# Designing an antibody interface for a DUF2188 protein

The target is a DUF2188 domain-containing protein from Bacillales: MKTFSVVPDANETSWYVKLEDVAPEEVYGSKDDALSAAEQMAKENTPSKVEIRDKDDNIQEEKRF

The starting binder is an antibody Fv: VH: QVQLVQSGAEVKKPGSSVKVSCKASGGSVRNLAISWVRQAPGQGLEWMGWILPAFGSTNYAQKFQGRVIITADESSNTAYMELNSLKSEDTAVYYCAKDLSERLSPGRYRLNGAFDIWGQGTMVTVSS VL: DIVLTQTPLSLPVSLGDQASISCRSSQSLLKYVEYNNLHWYLQKPGQSPKLLIYKASNRASGVPDRFSGSGSGTDFTLKISRVEAEDLGVYFCSQGGEFFRTTFGAGTKLELK

Modelled complex:
């Protein structure tokens, strides 16, 4: 199962999509944009899940695909 | 074709602050990812931080966290780097540089970490 | 922080020589299996750095084809097939790391014998 994580920067002004622990290449200007991208990646790579994390790396919610 | 032109050399006393400007032309600073890099005399290159003006996002090297403030002003098409609590060790040439990055859409950048356009550098001397 | 170790620190050459400069990373720089986030710059005396190679092997715009980059993971090489006078100066490698937090190697001075 592949895990995609939506992660904010420390100031919560930009968002990243991480696949497992691989460093992200793209930076999103909103949580919703990052989440949409992560869900698209997850749908293309089932079985998978998307985790939404806060600035302290705590999981706030998750969705399986 | 983007160009970056920096403010002139400065001489500062220990404990003071400096604010170096980096004016963009040939493109809007809003669409750029700008990094600041310094080089002490006879030394190598040291990255200080970046700004994504479209998002208002910054990221600072740990060494400078709490002392550096990087900003951008879209109306003047200028990025700024402010370094506070100056010490003699802060004597260096300060460069602004543009990432190869491109803004893929209003809500998305692709960053490279590679700097294709550099300002001419600003010498900041901190002396007693 | 990711440490980049360049060797040699000084590389004396004659014009027309082939030159090879090494950059070793303390951690793998491979992102998403397709490329490495390692870049090369040349800085001539009194000038700003100039990007030569990005993502290990891509030449930047206007860079002559005598410059080539190779390597993957932790070990990277910049080669100059025939050194010209305009190639003299200090070469830096850099990496973009997680969240594009850049670090630089210490530099390699390419100079005449």
């Amino acid at each position: 199962m592949k895990t995609f994580s939506v992660v904010p920067d420390a100031n919560e002004t930009s968002w990243y999509v991480k696949l497992e622990d691989v460093a992200p290449e793209e930076v999103y200007g909103s949580k919703d944009d990052a989440l949409s991208a992560a869900e698209q990646m997850a749908k293309e790579n089932t079985p998978s899940k998307v985790e939404i994390r806060d600035k302290d790396d705590n999981i706030q919610e998750e969705k399986r695909f | 074709q983007v160009q970056l032109v920096q403010s002139g050399a400065e001489v500062k006393k220990p404990g003071s602050s400096v604010k170096v400007s980096c004016k963009a032309s040939g493109g809007s600073v809003r669409n750029l990812a700008i990094s600041w890099v310094r080089q002490a005399p006879g030394q190598g290159l040291e990255w200080m931080g970046w700004i994504l003006p479209a998002f208002g996002s910054t990221n600072y090297a740990q060494k400078f966290q709490g002392r550096v403030i990087i900003t951008a002003d879209e109306s003047s098409n200028t990025a700024y780097m402010e370094l506070n609590s100056l010490k003699s060790e802060d004597t260096a040439v300060y460069y602004c540089a543009k990432d190869l990055s491109e803004r893929l859409s209003p809500g998305r950048y692709r960053l490279n970490g590679a700097f294709d356009i550099w300002g001419q550098g600003t010498m900041v001397t901190v002396s007693s | 922080d990711i440490v980049l170790t360049q060797t040699p620190l000084s590389l004396p050459v004659s014009l027309g020589d082939q030159a090879s400069i090494s950059c070793r990373s303390s951690q793998s720089l491979l992102k998403y299996v397709e490329y490495n986030n390692l870049h090369w710059y040349l800085q001539k005396p009194g000038q700003s750095p100039k990007l030569l190679i990005y993502k290990a092997s891509n030449r930047a715009s206007g860079v002559p084809d005598r410059f080539s980059g190779s390597g993957s993971g932790t070990d990277f090489t910049l080669k100059i097939s025939r050194v010209e006078a305009e190639d003299l100066g200090v070469y830096f490698c850099s990496q973009g790391g997680e969240f594009f937090r850049t670090t630089f190697g210490a530099g390699t001075k390419l100079e005449l014998k």

HC and LC denote the binder's heavy and light chains, each numbered sequentially rather than by an antibody convention. Residues without either label belong to the target. All structures and effects on binding are computed, and none has been tested experimentally.

The site centers on Glu25, Glu26, Val27, Tyr28 and Gly29, an acidic and hydrophobic stretch that includes a short β-strand. In the starting model, CDR-H3 runs alongside it, with HC Gly107, Tyr109 and Leu111 forming backbone hydrogen bonds to Gly29, Val27 and Glu25, respectively. CDR-H2 lies against Val27 through Gly29 and reaches Thr13. The light chain meets Tyr16 and the stretch from Ala23 to Val27.

Each mutant is made from the running best, initially the starting design, and compared with it.

## Across the two chains

The first mutant combines HC S57Q, HC L111H and LC F99L, and it ranks worse. In the starting design, HC Ser57 hydrogen-bonds to Thr13, HC Leu111 rests on Val27, and LC Phe99 lies against Tyr16 and Pro24. The mutant cannot be placed reliably on the target, so its contacts are unknown and no single mutation can be blamed.

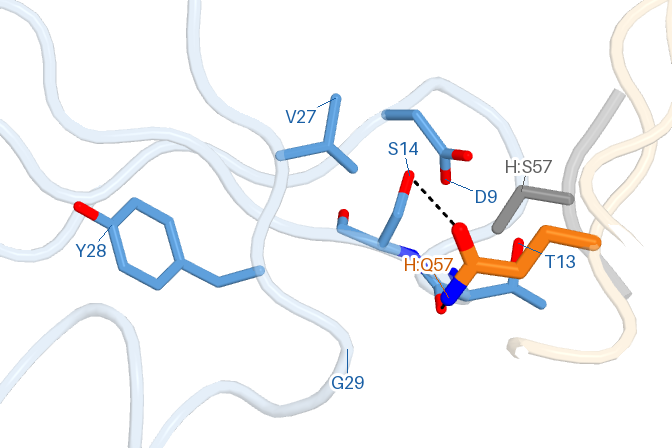
HC S57Q near Thr13 and Ser14, with the old side chain in gray, the new one in orange and target residues in blue. Each close-up shows one of several predicted models, with close polar atoms joined by dashes; only those that persist from model to model count as bonds in the text.

Together, HC L52K, HC R110K and LC E98I are predicted to weaken binding. Originally HC Leu52 touches Val27, HC Arg110 grazes Glu25 and Glu26, and LC Glu98 sits against Ala23. A charged lysine would be a poor partner for valine, but the modeled complex is too uncertain to support any one explanation.

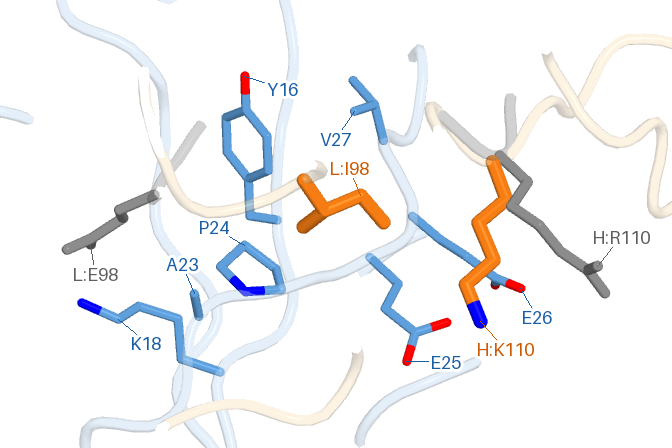
LC E98I and HC R110K, laid onto the earlier design's pose, beside Lys18 and Ala23 through Val27.

HC A33V is expected to help, and it becomes the running best. Neither alanine nor valine at this CDR-H1 position makes steady contact with the target. Elsewhere, HC Leu104 comes to rest on Glu26, while HC Leu52 leaves Val27. The larger side chain may act indirectly, by adjusting how the neighboring loops sit.

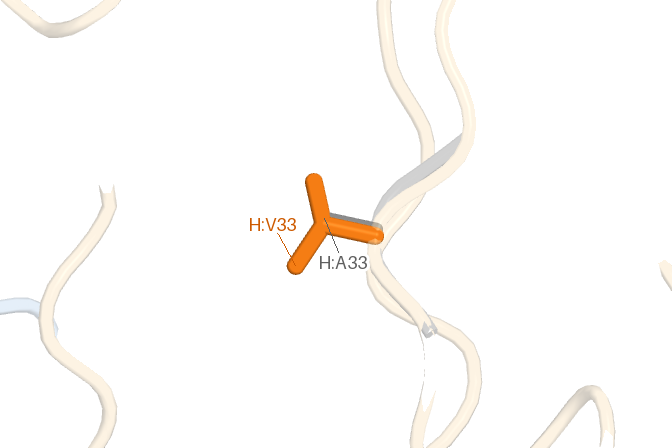
HC A33V, with no target residue close enough to be drawn.

## The central strand and its flanks

With HC Y109F, the ranking is essentially unchanged, and tyrosine stays. Either residue forms the backbone hydrogen bond to Val27. Elsewhere, LC Tyr32 gains a backbone bond to Ala23 and HC Arg110 loses contact with Glu26. The hydroxyl appears dispensable, as might be expected where the interaction runs through the main chain.

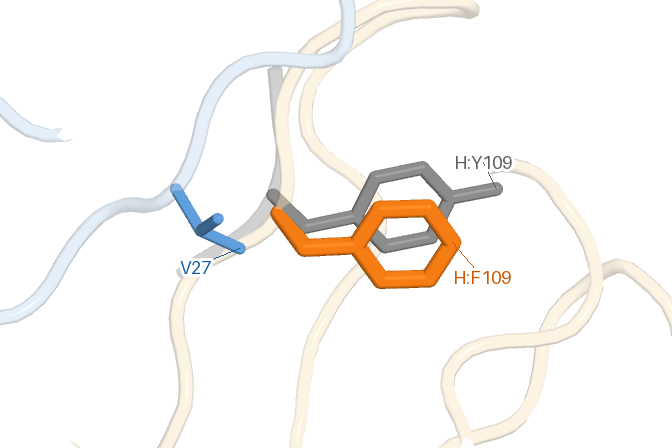
HC Y109F beside Val27.

The mutant LC F100Y ranks worse and is set aside. LC Phe100 nestles among Tyr16, Pro24, Glu25 and Glu26, whereas tyrosine only brushes Pro24 and Glu25. Its neighbor LC Phe99 also loses Pro24, although LC Glu98 gains a salt bridge to Lys18. A buried hydroxyl needs both room and a hydrogen-bonding partner, and this spot may not provide them.

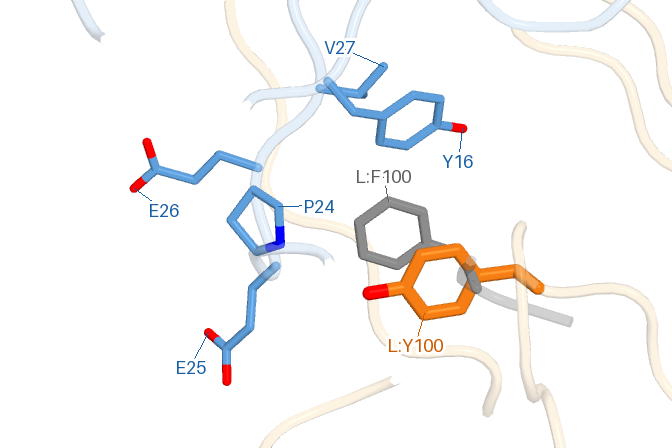
LC F100Y among Tyr16 and Pro24 through Val27.

HC S57G is expected to hurt, so serine is retained. The hydrogen bond to Thr13 disappears, leaving glycine only glancing contact with Asp9, Thr13 and Ser14. Other contacts rearrange, including a new hydrogen bond from HC Thr58 to Asn11, but they apparently fail to compensate. A small polar side chain seems well matched to this polar loop.

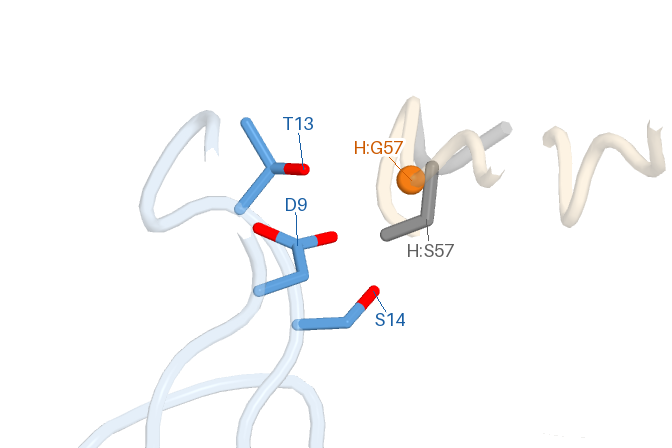
HC S57G near Asp9, Thr13 and Ser14.

Two residues along, HC N59Y makes no appreciable difference to the prediction and is not adopted. Asparagine just reaches Tyr16, and the new tyrosine finds no steady partner. Placing an aromatic ring near another does not ensure that they meet.

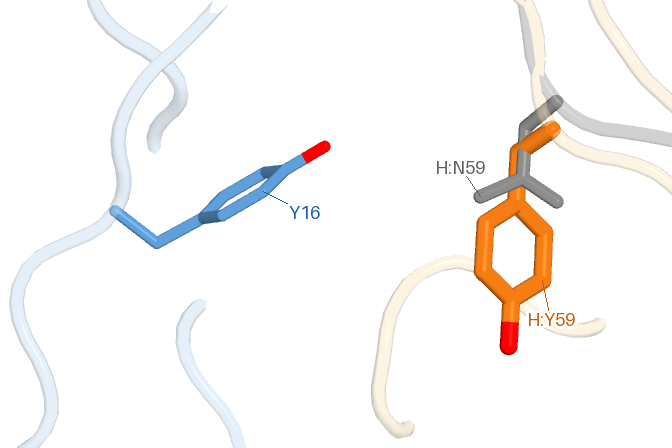
HC N59Y near Tyr16.

## CDR-H3 and CDR-L1 along the acidic stretch

HC G107R is predicted to weaken binding, and glycine stays. Arginine preserves the backbone hydrogen bond to Gly29 and adds packing against that residue, so lost contacts do not explain the result. Glycine tolerates backbone angles that strain other residues, and the loop may need that freedom here.

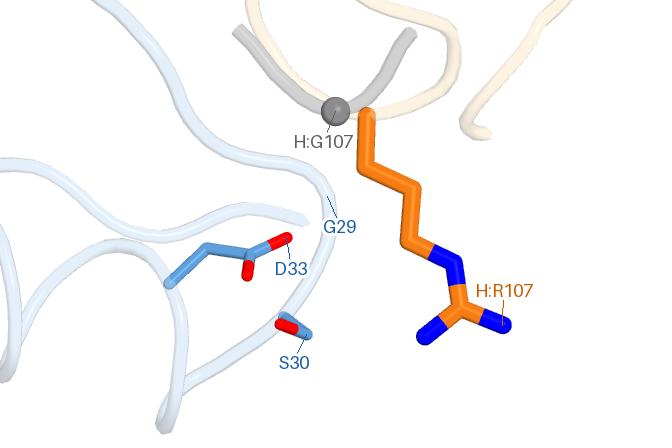
HC G107R near Gly29, Ser30 and Asp33.

The combination of HC G107V, HC R108Y and LC Y35D ranks worse and is discarded. HC Val107 keeps the bond to Gly29 and touches Asp33. HC Tyr108 lies against Glu26 and Tyr28 but lacks arginine's salt bridge to the former and hydrogen bond to the latter. LC Asp35 replaces a hydrogen bond to Glu25 with a nearby like charge, and HC Ser57 loses its bond to Thr13. Any of these changes could contribute.

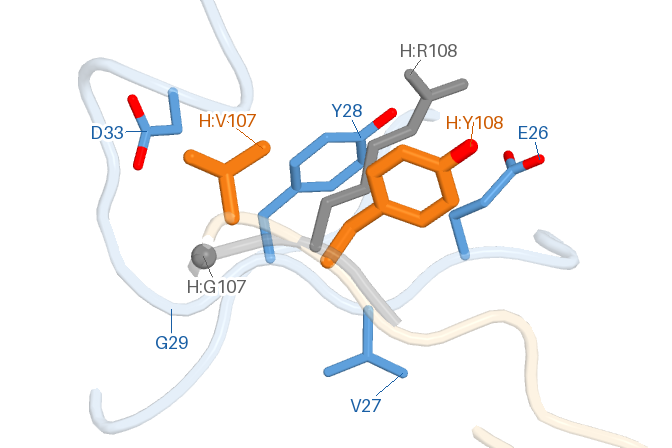
HC G107V and HC R108Y beside Glu26 through Gly29 and Asp33.

A mutant carrying HC G113N, LC K31G and LC N37R ranks better and takes over as the running best. HC residue 113 has no steady target contact before or after, and LC residue 31 only skims the target as either lysine or glycine. LC Arg37, however, reaches where asparagine did not, hydrogen-bonding to the Pro24 backbone and lying against Glu25. Meanwhile, LC Tyr35 loses its bond to Glu25. A long, positive side chain suits this acidic patch, which makes arginine a plausible contributor, though its effect is not isolated.

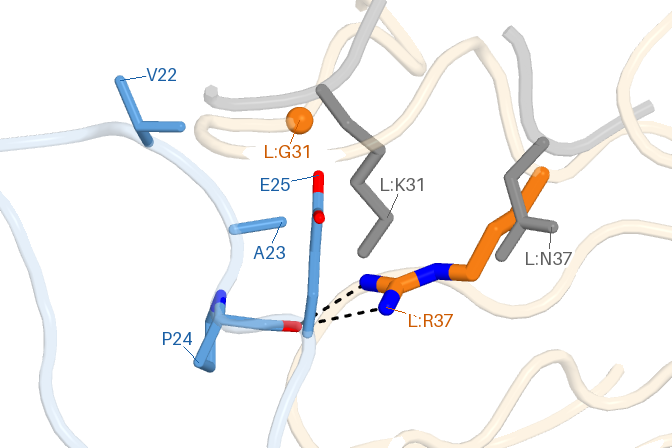
LC K31G and LC N37R near Val22, Ala23, Pro24 and Glu25.

Combining HC G107Y, LC E34N and LC F99L is expected to hurt greatly, and none is kept. HC Tyr107 retains the Gly29 bond and touches Asp33, LC residue 34 remains out of steady contact, and LC Leu99 meets Tyr16 as phenylalanine did. These contacts hardly account for so large a drop. Each replacement of HC Gly107 has accompanied a worse ranking, which fits a preference for glycine, but the smaller side chain at LC position 99 may also matter.

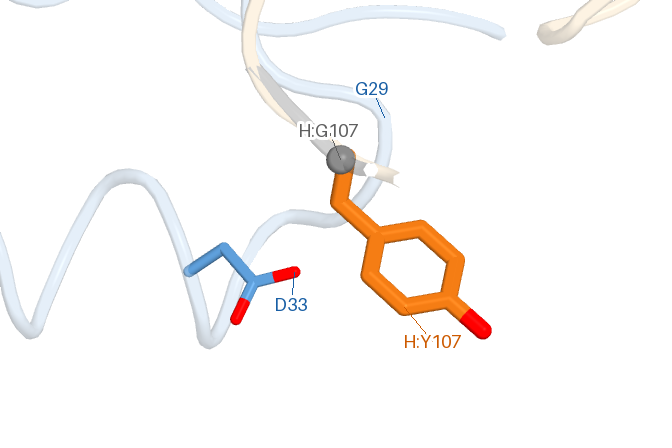
HC G107Y near Gly29 and Asp33.

HC L100N, LC V33N and LC Y35E are together predicted to strengthen binding, and all are carried forward. HC residue 100 makes no steady target contact in either form. LC Asn33 hydrogen-bonds to Glu25, which valine scarcely touched. LC Glu35 puts a negative charge near Glu25, where the tyrosine had by now lost contact. The new hydrogen bond may outweigh that repulsion, or LC Arg37 may soften it. The result does not show that glutamate itself is beneficial.

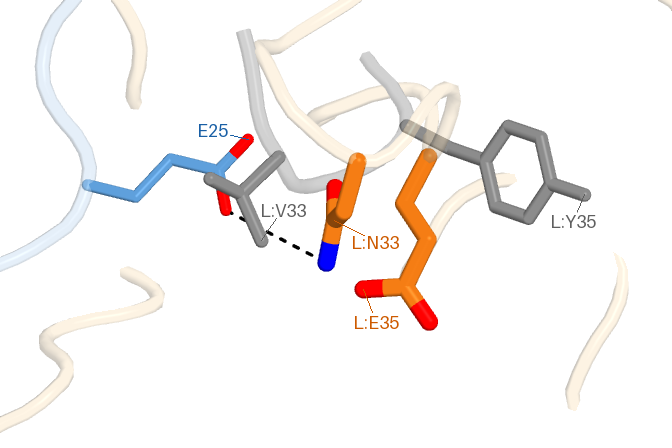
LC V33N and LC Y35E near Glu25.

LC Y32D ranks about level with the running best, which remains in place. Aspartate keeps tyrosine's contacts with Leu19 and Val22 but loses the backbone hydrogen bond to Glu25. That so different a residue is tolerated suggests little dependence on the aromatic ring.

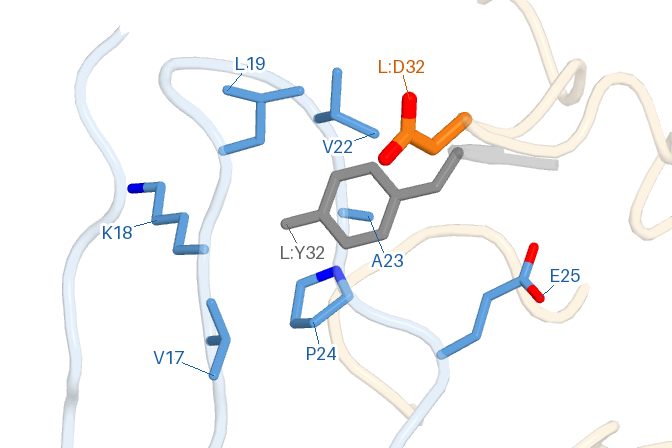
LC Y32D near Leu19, Val22 and Glu25.

## The aromatic contacts

Introduced into the current running best, LC F100Y is predicted to weaken binding and is rejected again. Phenylalanine now spans Tyr16 and Pro24 through Val27, while tyrosine retains only Tyr16. Similar outcomes in two backgrounds strengthen the inference that the site accommodates the plain ring better than the hydroxylated one.

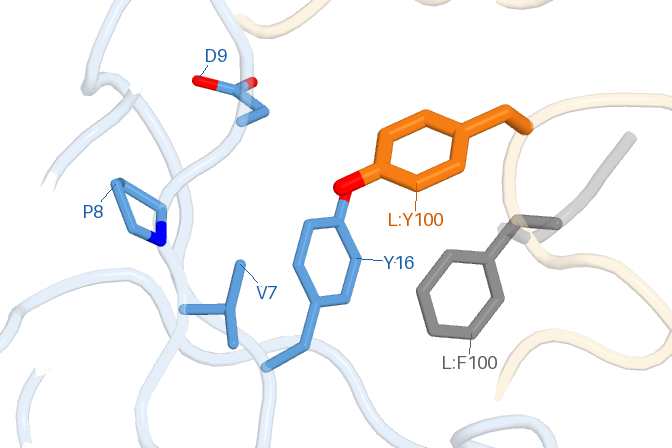
LC F100Y, with the old binder laid onto the new pose, near Val7, Pro8, Asp9 and Tyr16.

The mutant HC F55M ranks far worse, so phenylalanine stays. Methionine touches the same residues, Val27, Tyr28 and Gly29, but HC Ser57 loses its hydrogen bond to Thr13 and HC Arg110 loses contact with Glu26. A flat, rigid ring may cover this surface and brace CDR-H2 in a way that a flexible chain cannot.

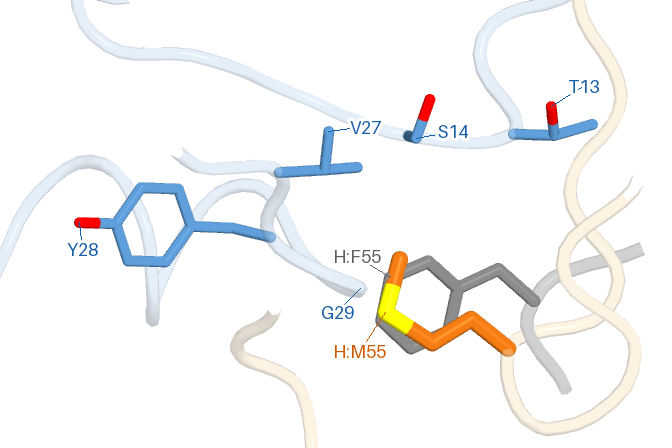
HC F55M beside Val27, Tyr28 and Gly29, with Thr13 and Ser14 nearby.

## Charged and polar positions around the site

LC E98D is expected to help and joins the running best. Neither acid makes steady target contact in this background. Elsewhere, LC Lys55 gains a salt bridge to Glu25 and LC Phe99 reaches Ala23, while HC Arg110 and HC Leu111 lose packing against Glu26 and Val27, respectively. Shortening the side chain may let the light chain settle differently, an indirect effect that the contacts can only suggest.

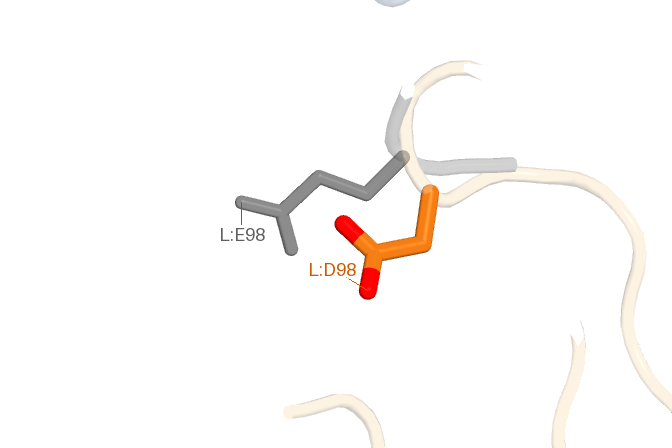
LC E98D, with no target residue close enough to be drawn.

For HC R108L, predicted binding is about the same, and arginine is retained. Leucine gives up the salt bridge to Glu26 but lies against both Glu26 and Tyr28. Among other shifts, HC Leu111 regains Val27 and LC Tyr32 hydrogen-bonds to Glu26. The salt bridge appears replaceable, perhaps because packing and nearby adjustments make up for it.

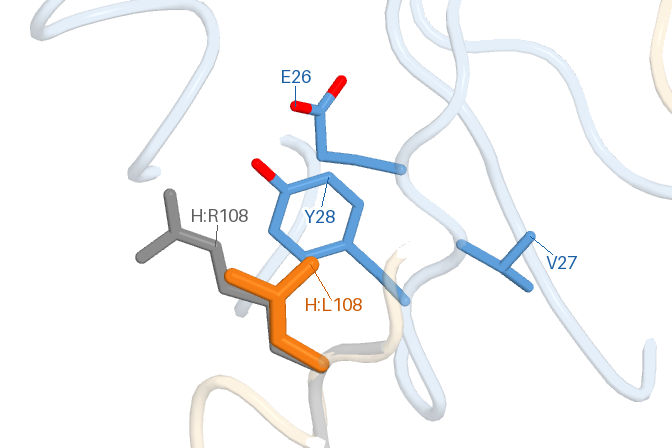
HC R108L beside Glu26, Val27 and Tyr28.

HC S57Y is predicted to weaken binding sharply and is not kept. Serine hydrogen-bonds to Thr13 and Ser14, whereas tyrosine merely grazes Asp9 and Ser14. The salt bridge from LC Lys55 to Glu25 also disappears. Tyrosine has a hydroxyl too, but probably holds it too far out to make serine's bonds. Taken with the glycine result, this suggests that both size and polarity matter.

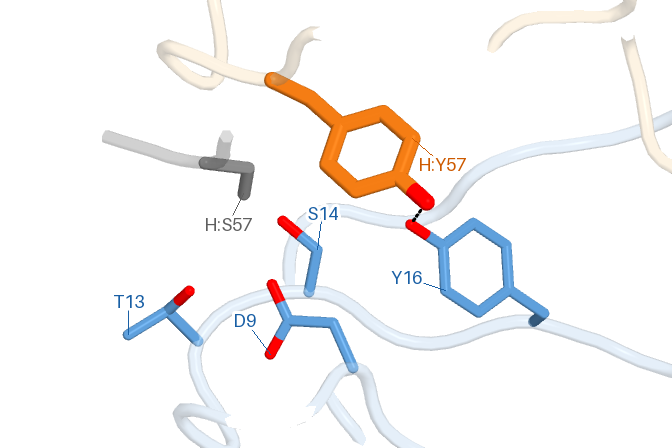
HC S57Y near Asp9, Thr13, Ser14 and Tyr16.

## What the target favors

The best design overall carries HC A33V, L100N and G113N together with LC K31G, V33N, Y35E, N37R and E98D. It ranks far better than the starting design, and its interface is modeled with confidence.

Its sequence is: VH: QVQLVQSGAEVKKPGSSVKVSCKASGGSVRNLVISWVRQAPGQGLEWMGWILPAFGSTNYAQKFQGRVIITADESSNTAYMELNSLKSEDTAVYYCAKDNSERLSPGRYRLNNAFDIWGQGTMVTVSS VL: DIVLTQTPLSLPVSLGDQASISCRSSQSLLGYNEENRLHWYLQKPGQSPKLLIYKASNRASGVPDRFSGSGSGTDFTLKISRVEAEDLGVYFCSQGGDFFRTTFGAGTKLELK

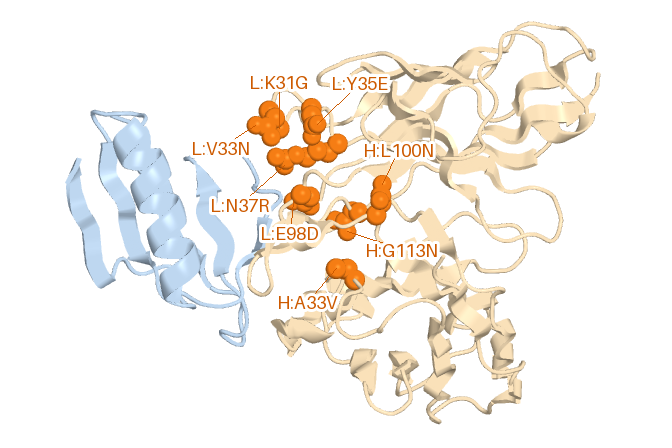
The whole final complex, with the target in pale blue, the binder in pale orange and side chains that differ from the start as orange spheres.

The predictions favor a CDR-H3 that pairs its backbone with Glu25, Val27 and Gly29 through HC positions 111, 109 and 107. Glycine is preferred at HC position 107, while either tyrosine or phenylalanine serves at 109. Around this pairing, the models favor phenylalanine at HC position 55, over Val27 through Gly29, and at LC position 100, against Tyr16 and Pro24 through Val27. LC Phe99 extends that packing, although its replacement was never tested alone. The Thr13–Ser14 loop is best served by the small hydrogen-bonding serine at HC position 57.

In the final model, positive side chains meet the glutamates: LC Arg37 and Lys55 pair with Glu25, and HC Arg108 and Arg110 with Glu26. Not every charge is essential, since leucine can stand in at HC position 108. Residues outside direct contact also deserve attention, with valine favored at HC position 33 and aspartate at LC position 98.

The changes to avoid, according to these predictions, are adding a side chain at HC Gly107, removing or greatly enlarging that of HC Ser57, exchanging the HC Phe55 ring for methionine, and adding a hydroxyl to LC Phe100.